# Nanobody design review: MraZ

The site on the bacterial transcriptional regulator MraZ posed a problem of mixed chemistry. Aspartates and arginines lay among hydrophobic side chains on strands and loops, with more nonpolar surface on a helix nearby. A nanobody had to cover the oily patches without leaving buried charges or backbone groups unpaired.

Target sequence: MFIGEYQHAIDGKGRLAIPAKFRKQLARQAVVTRGLDNCLFVYPLTEWKELAEKLAALPMSQANSRAFARLMLAGAMDVDMDSQGRVLLPEYLREYAGLKKETVVVGLFNRLEIWDRTVWEKYRTKTEKQAEQIAEQMGELGV

Starting nanobody: QVQLVESGGGLVQPGRSLRLSCAASGYSIISKTAAWYRQAPGKQRELVASIDFSGDTKYADSVKGRFTISRDNGKNTVYLQMNSLKPEDTAVYYCNVGAFGYWGQGTQVTVSS

Co-folded model of the target and the binder:
């Protein structure tokens, strides 16, 4: 399982080292796609295949189903990890997430997220200030 | 539509050279690992060489020092330079690219006197 957050730099070519703790579970092959809240989602290939099948099975008659499938499937790119544990992030995905030099890689159990460091700090500060309200809402959903 | 098209195979004498090309279309190789595999008649397909997106290479022991894998991202193409060819290099050579494991149709290389 992926847990924790780690700061890493992306280089001038768009290469990002995957935190060493995450490399075994991610394996050498992964899928990167558009994330929610202006980040990137990174899945191990096995987790991606399961998600992709679920997305492909959504009802095509529903506009929200088509929109979500387009966001996730059309934005997806398979990437390989190099011998130094790095992945090359496509430019269109870096632009989508607003990635600059400094990034944060966040573990979320079955996926990684890649955030611009500044965007992540703003998001974290906002959610920490709202922690009680968020916790109450999760309790209402049975969490 | 993803297509990988191998070319450059043929019949050559031992000690000669061939250069294989694998041109990709409908699919970018930039962020991917590419590899050449080969399969002789009656044998299992074996890895010959691989190159990751950073340009780091790996080779089967049987081809080290004789074969060189390379890539040209601008042409979306992977190459295999095969020098000092031997009869045991006779096989169909296949290009393989990416996490989803796309394959070409193969190109025949025959090395015989």
């Amino acid at each position: 399982m992926f847990i924790g957050e780690y700061q890493h730099a992306i280089d001038g070519k768009g290469r990002l080292a995957i935190p060493a703790k995450f490399r075994k579970q991610l394996a050498r092959q992964a899928v990167v796609t558009r994330g929610l809240d202006n980040c990137l989602f990174v899945y191990p290939l096995t987790e991606w295949k399961e998600l992709a099948e679920k997305l492909a099975a959504l009802p095509m008659s529903q506009a929200n189903s088509r929109a979500f499938a387009r966001l996730m499937l059309a934005g997806a790119m398979d990437v390989d990890m190099d011998s130094q544990g790095r992945v090359l992030l496509p430019e269109y995905l870096r632009e989508y997430a607003g990635l600059k030099k400094e990034t944060v890689v966040v573990g979320l159990f079955n996926r990684l997220e890649i955030w611009d460091r500044t965007v992540w700090e703003k998001y974290r500060t906002k959610t920490e200030k709202q922690a009680e309200q968020i916790a109450e809402q999760m309790g209402e959903l049975g969490v | 539509q993803v297509q990988l098209v191998e070319s450059g195979g043929g019949l050559v004498q031992p000690g000669r050279s061939l250069r294989l090309s694998c041109a990709a279309s409908g699919y970018s190789i930039i962020s991917k690992t590419a590899a050449w595999y080969r399969q002789a008649p009656g044998k299992q397909r074996e890895l010959v060489a691989s190159i990751d997106f950073s340009g780091d290479t790996k080779y089967a022991d049987s081809v080290k020092g004789r074969f060189t894998i390379s890539r040209d991202n601008g042409k979306n193409t992977v190459y295999l330079q095969m020098n000092s060819l031997k009869p045991e290099d006779t096989a169909v050579y296949y290009c393989n690219v990416g996490a989803f494991g796309y394959w070409g149709q193969g190109t025949q290389v025959t090395v015989s006197s």

All structures and verdicts on binding came from computed predictions, with nothing measured. Residues were numbered sequentially along each chain, not by an antibody scheme. Each variant was made from the template, the best design up to that point.

1. D52->Y in CDR2 and F100->A in CDR3 had a negative predicted effect. Binder D52 had hydrogen-bonded to the backbone of target S83, close to the like charge of D82, while binder F100 had rested on target V31, L45, W48 and D78. The variant could not be placed reliably, so its new contacts were unknown.

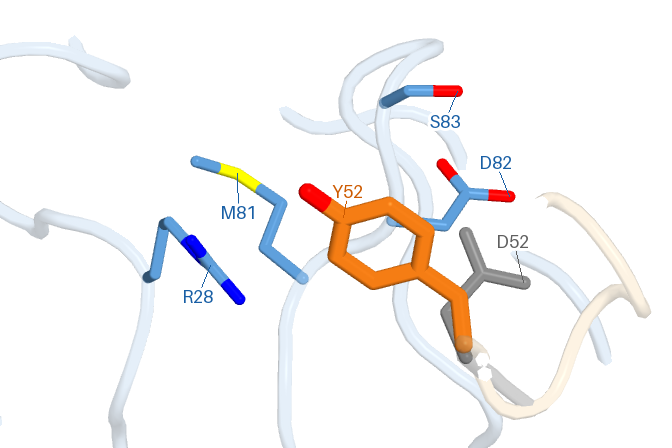
D52->Y near target D82 and S83, with the old side chain gray, the new one orange and target residues blue. Throughout, dashed lines are the polar contacts of just the one model drawn; the discussion ignores those that don't recur across predictions.

2. For D52->G and S54->P, both in CDR2, the predicted effect was strongly negative. Binder S54 had hydrogen-bonded to target D82 and R86. No dependable complex emerged; removing two polar side chains, or altering the loop's flexibility with glycine and proline, may have been responsible.

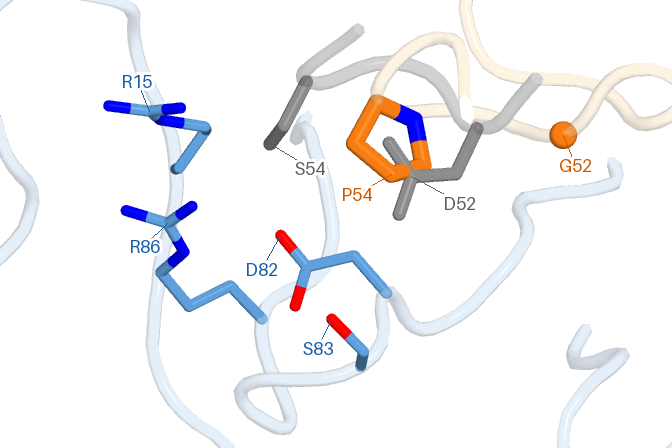
S54->P and D52->G beside target R15, D82, S83 and R86.

3. Pairing K32->F in CDR1 with D56->E in CDR2 was strongly negative in the prediction. Binder K32 had formed a salt bridge with target D78, and binder D56 a hydrogen bond with target S83. Phenylalanine could not supply that charge pairing, but the variant's position was too uncertain to assign a cause.

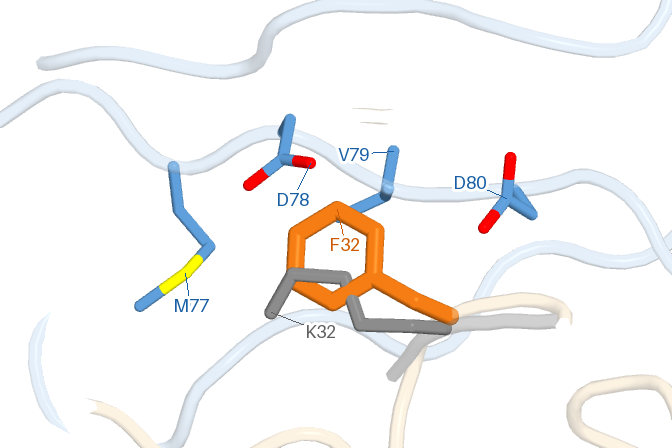
K32->F overlaid on the template's pose, near target M77, D78, V79 and D80.

4. F53->Y in CDR2 and A99->V in CDR3 gave a large negative predicted effect. Binder F53 had nestled among target R15, D82, R86, V87 and L88, and binder A99 against target Q29 and D78. The added hydroxyl or the branched valine may have crowded these sites, though there was no trustworthy pose to check.

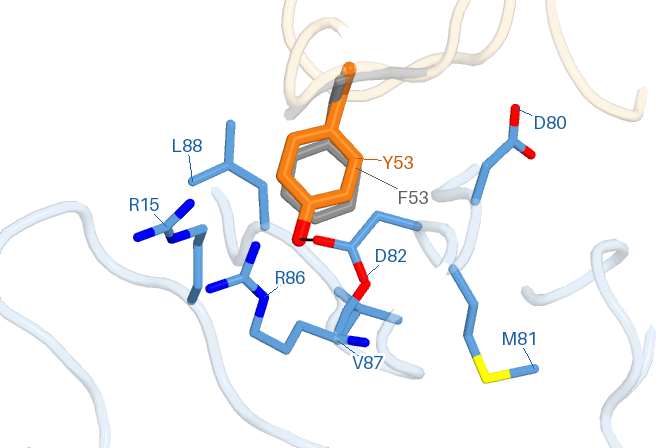
F53->Y among target R15, D82, R86, V87 and L88.

5. With F53->M and A99->D, the predicted effect was strongly negative. A flexible chain replaced the ring beside target R86 and L88, and an acid replaced the alanine beside target D78. Poorer packing and charge repulsion were both plausible, but the binding geometry remained unresolved.

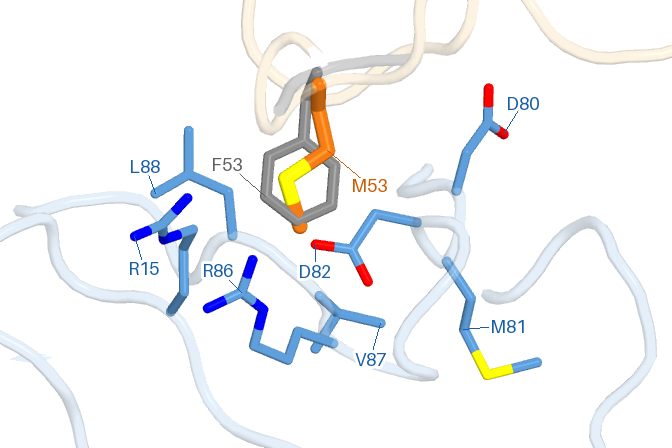
F53->M with target R15, D82, R86 and L88.

6. The CDR1 changes S31->T and T33->N had a positive predicted effect. Binder S31 had touched target L88 and paired backbone to backbone with D80. T31 kept those contacts, reached target V79 and P90, and hydrogen-bonded to the D78 backbone. Binder N33 preserved the contacts with target D80 and added a hydrogen bond to the M81 backbone. Elsewhere, binder F53 gained contact with target M81, while binder S54 lost its bond to target R86. Together, the extra methyl and the amide seemed to fit the loop more closely along the target strand. This variant became the template.

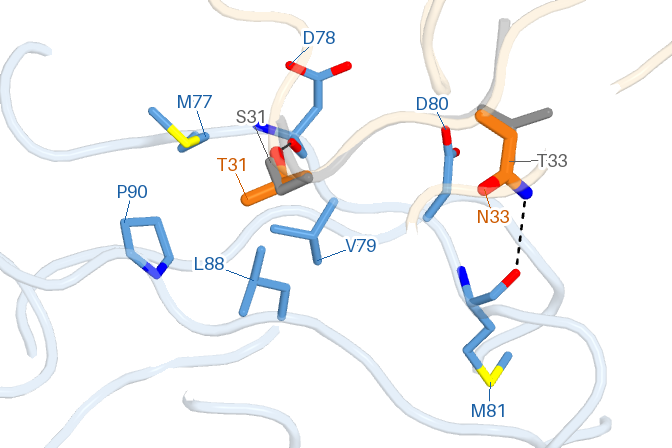
S31->T and T33->N along target D78, V79, D80, M81, L88 and P90.

7. Combining the reversal N33->T with F53->A produced a strongly negative predicted effect. Binder T33 still hydrogen-bonded to target D80, but not to M81. A53 made no lasting contact where the ring had spanned target R15, D80 to D82 and R86 to L88, and binder K32 lost its bond to the target D78 backbone. The emptied space offered a plausible explanation, although the two changes were not separated.

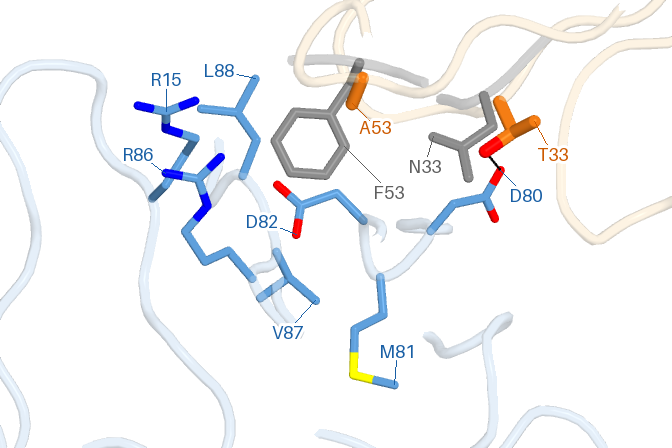
F53->A and N33->T near target R15, D80, M81, R86 and L88.

8. The predicted effect of D52->H with F53->N was strongly negative. Both the acid that had bonded to target S83 and the ring that had covered R86 to L88 were gone. A small amide was probably a poor substitute for that broad surface, but no convincing placement was found.

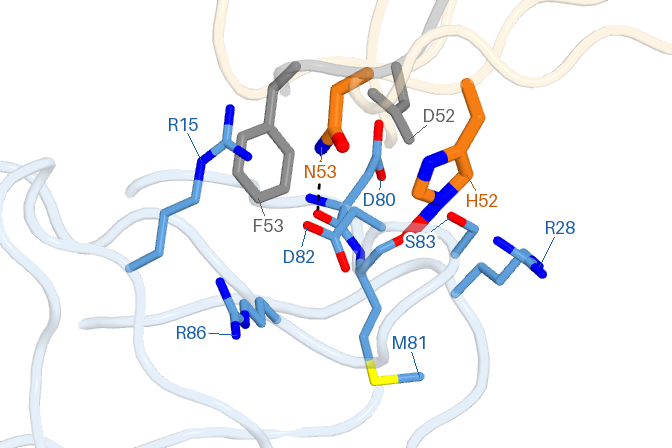
F53->N and D52->H beside target R15, D82, S83 and R86.

9. T31->I and F100->Y came out negative in the prediction. Binder I31 retained only target L88, losing V79, P90 and the hydrogen bonds to D78 and D80. Binder Y100 touched target V31, L45 and D78, just as phenylalanine had. Packing also lapsed between binder K32 and target D78, and between binder A99 and target Q29, suggesting that the pair loosened the fit along the strand.

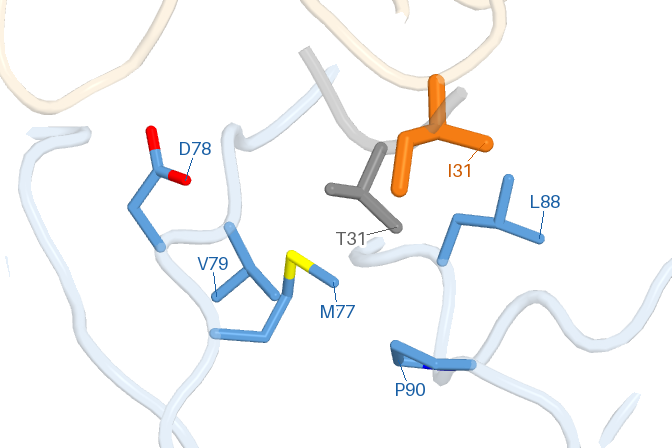
T31->I near target D78, V79, L88 and P90.

10. D52->H together with F53->I had a large negative predicted effect. The contacts of the old CDR2 pair, centred on target D82, had no reliably modelled replacement. Isoleucine was hydrophobic but lacked the ring's flat face; its influence could not be distinguished from the histidine's.

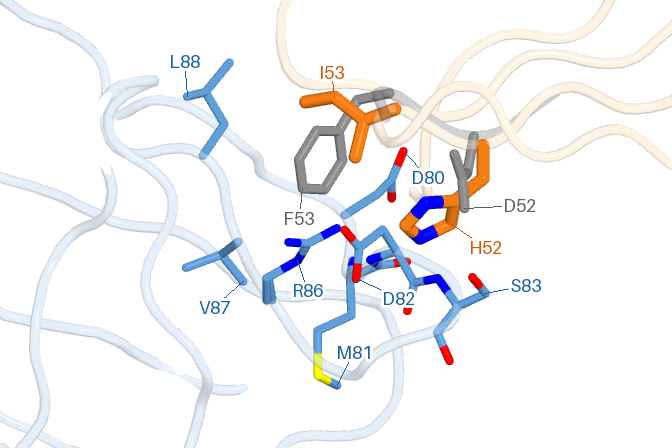
F53->I and D52->H overlaid on the template's pose, by target D82, S83, R86 and L88.

11. When K32->Y was joined by S54->D, the predicted effect was strongly negative. Binder K32 had paired with target D78, and binder S54 had hydrogen-bonded to target R15 and D82. The pose was uncertain, but removing a positive charge and adding a negative one probably suited this aspartate-rich stretch poorly.

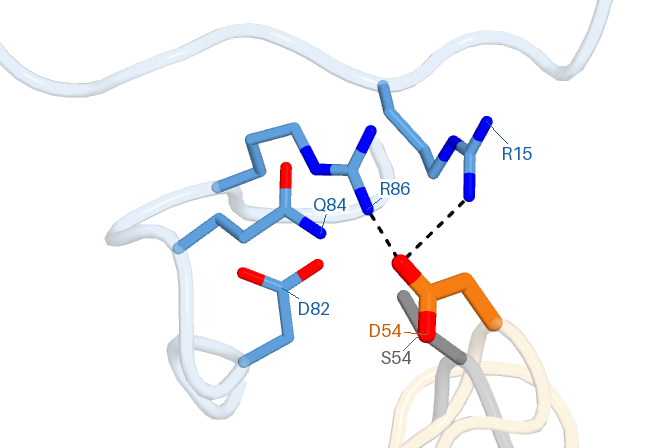
S54->D near target R15, D82, Q84 and R86.

12. For D52->S and D56->E in CDR2, the predicted effect was positive. Binder S52 stayed against target D82 but gave up the bond to the S83 backbone. The longer E56 took up a bond to that backbone, kept the side-chain bond and lay against S83, although its charge came near target D82. Binder I30 gained contact with target L88, and binder S54 lost its bond to target R15. A fuller hold on S83 may have outweighed the costs. Both changes entered the template.

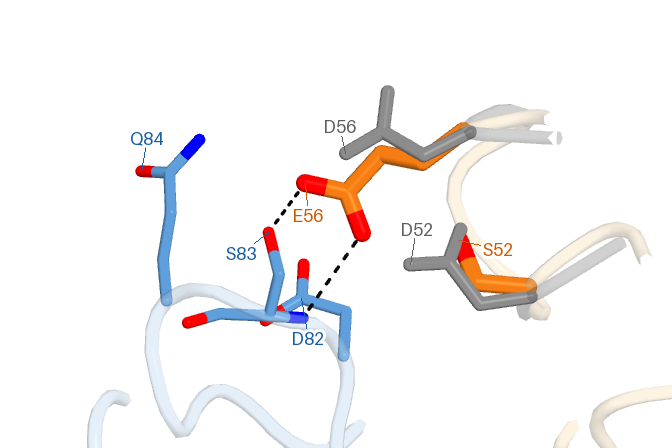
D56->E and D52->S beside target D82, S83 and Q84.

13. E56->T with F100->L was strongly negative in predicted effect. Binder E56 had held target S83, and binder F100 had leaned on target L45 and D78. The smaller replacements may have fallen short of those partners, but the model did not settle on an arrangement.

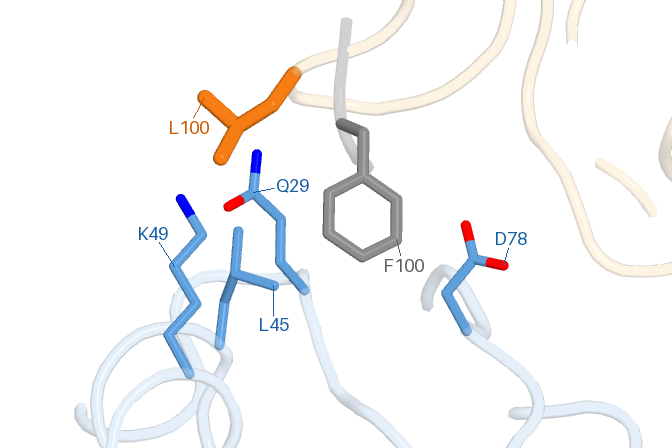
F100->L overlaid on the template's pose, near target Q29, L45, K49 and D78.

14. T31->V and A99->Q led to a large negative predicted effect. Binder T31 had hydrogen-bonded to the target D78 backbone, and binder A99 had sat against target Q29, bonding through its own backbone. Valine kept threonine's shape without its hydroxyl, while glutamine needed more room than alanine. Either could have mattered, and the new contacts could not be established.

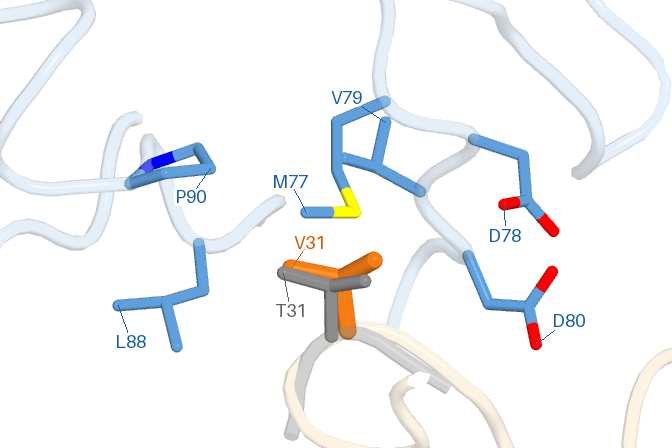
T31->V overlaid on the template's pose, by target D78, V79, L88 and P90.

15. The predicted effect of I30->Y in CDR1 and F53->W in CDR2 was positive. Binder Y30 kept the contact with target L88 and extended to M77. Binder W53 lost target M81 but still covered R15, D80, D82 and R86 to L88, and added hydrogen bonds to the D80 and R86 backbones. The larger aromatics seemed to combine wider coverage with polar anchoring, tryptophan offering a ring NH that phenylalanine lacked. Both were carried into the template.

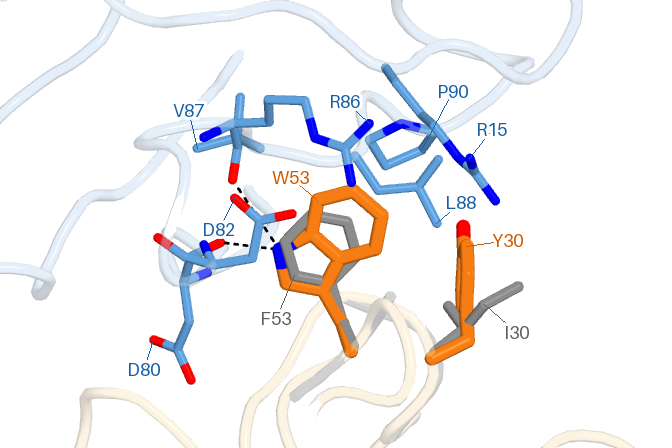
F53->W and I30->Y with target R15, D80, D82, R86 and L88.

16. A99->G and F100->Y in CDR3 were about neutral in the prediction, and the template was kept. Binder G99 lost the bond to target Q29 and only grazed the surface. Binder Y100 stayed on target L45 and D78, exchanging packing against W48 for a hydrogen bond to it. A loss and a gain may have cancelled, or both may have been minor.

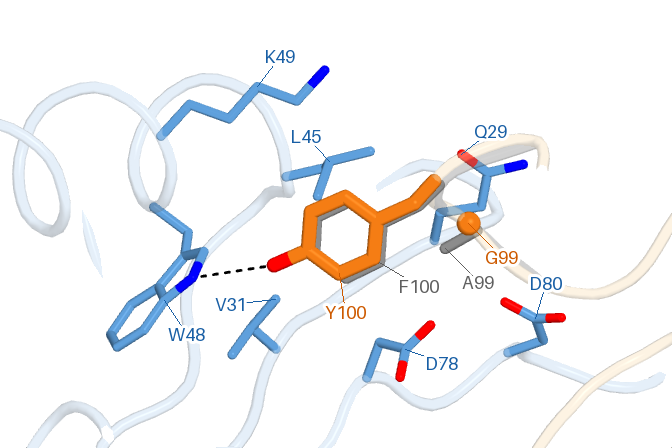
F100->Y and A99->G near target Q29, L45, W48 and D78.

17. K32->H in CDR1 with G98->K in CDR3 had a strongly negative predicted effect. Binder K32 had engaged both the charge and the backbone of target D78, while binder G98 had merely brushed target D78 and D80. No credible complex was obtained. A mostly neutral histidine would probably have lost the salt bridge, and the new lysine may have lacked room.

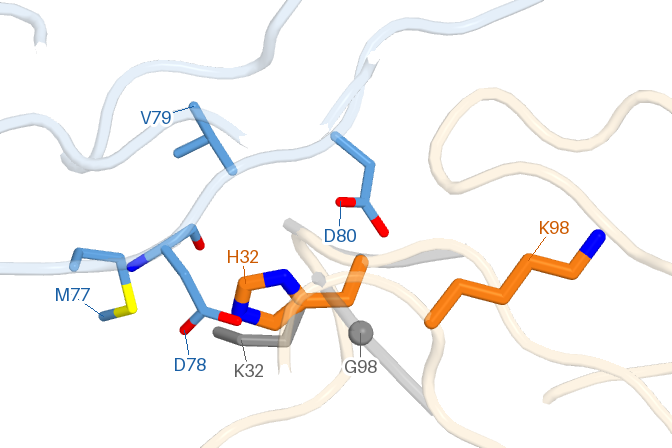
K32->H and G98->K overlaid on the template's pose, beside target M77, D78, V79 and D80.

The best design was variant 15, carrying I30->Y, S31->T, T33->N, D52->S, F53->W and D56->E. Relative to the start, their combined predicted effect was strongly positive, although confidence in the modelled interface was only moderate.

Final nanobody: QVQLVESGGGLVQPGRSLRLSCAASGYSIYTKNAAWYRQAPGKQRELVASISWSGETKYADSVKGRFTISRDNGKNTVYLQMNSLKPEDTAVYYCNVGAFGYWGQGTQVTVSS

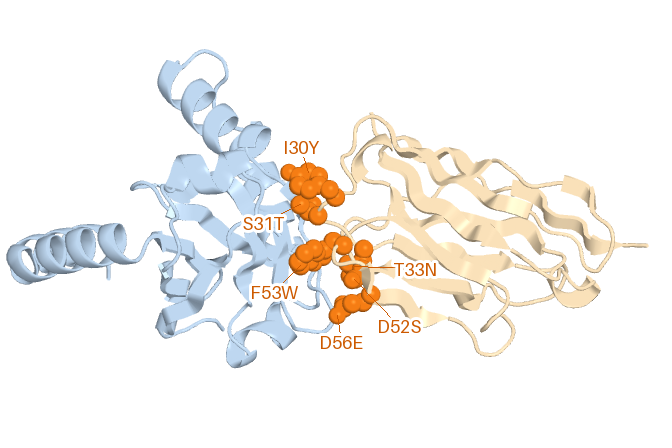
The whole final complex, with the target pale blue, the binder pale orange and side chains that differ from the start as orange spheres.

The predictions favored a binder whose CDR1 followed target M77 to M81. That meant an aromatic at binder position 30, a small side chain with both methyl and hydroxyl at 31, lysine at 32 to pair with target D78, and an amide at 33. In CDR2 they favored a large aromatic at 53, best of all tryptophan, against target R15 and R86 to L88. Serines at binder 52 and 54 met target D82, and glutamate at 56 reached target S83. In CDR3 they favored a small residue at 99 and an aromatic at 100 facing target L45 and W48.

The predictions disfavored variants that removed binder K32, made 31 purely hydrophobic, replaced S54, enlarged 98 or 99, or dropped the ring at 53 or 100. Because every change came with a partner, these preferences were inferred from combinations and were not established for single residues.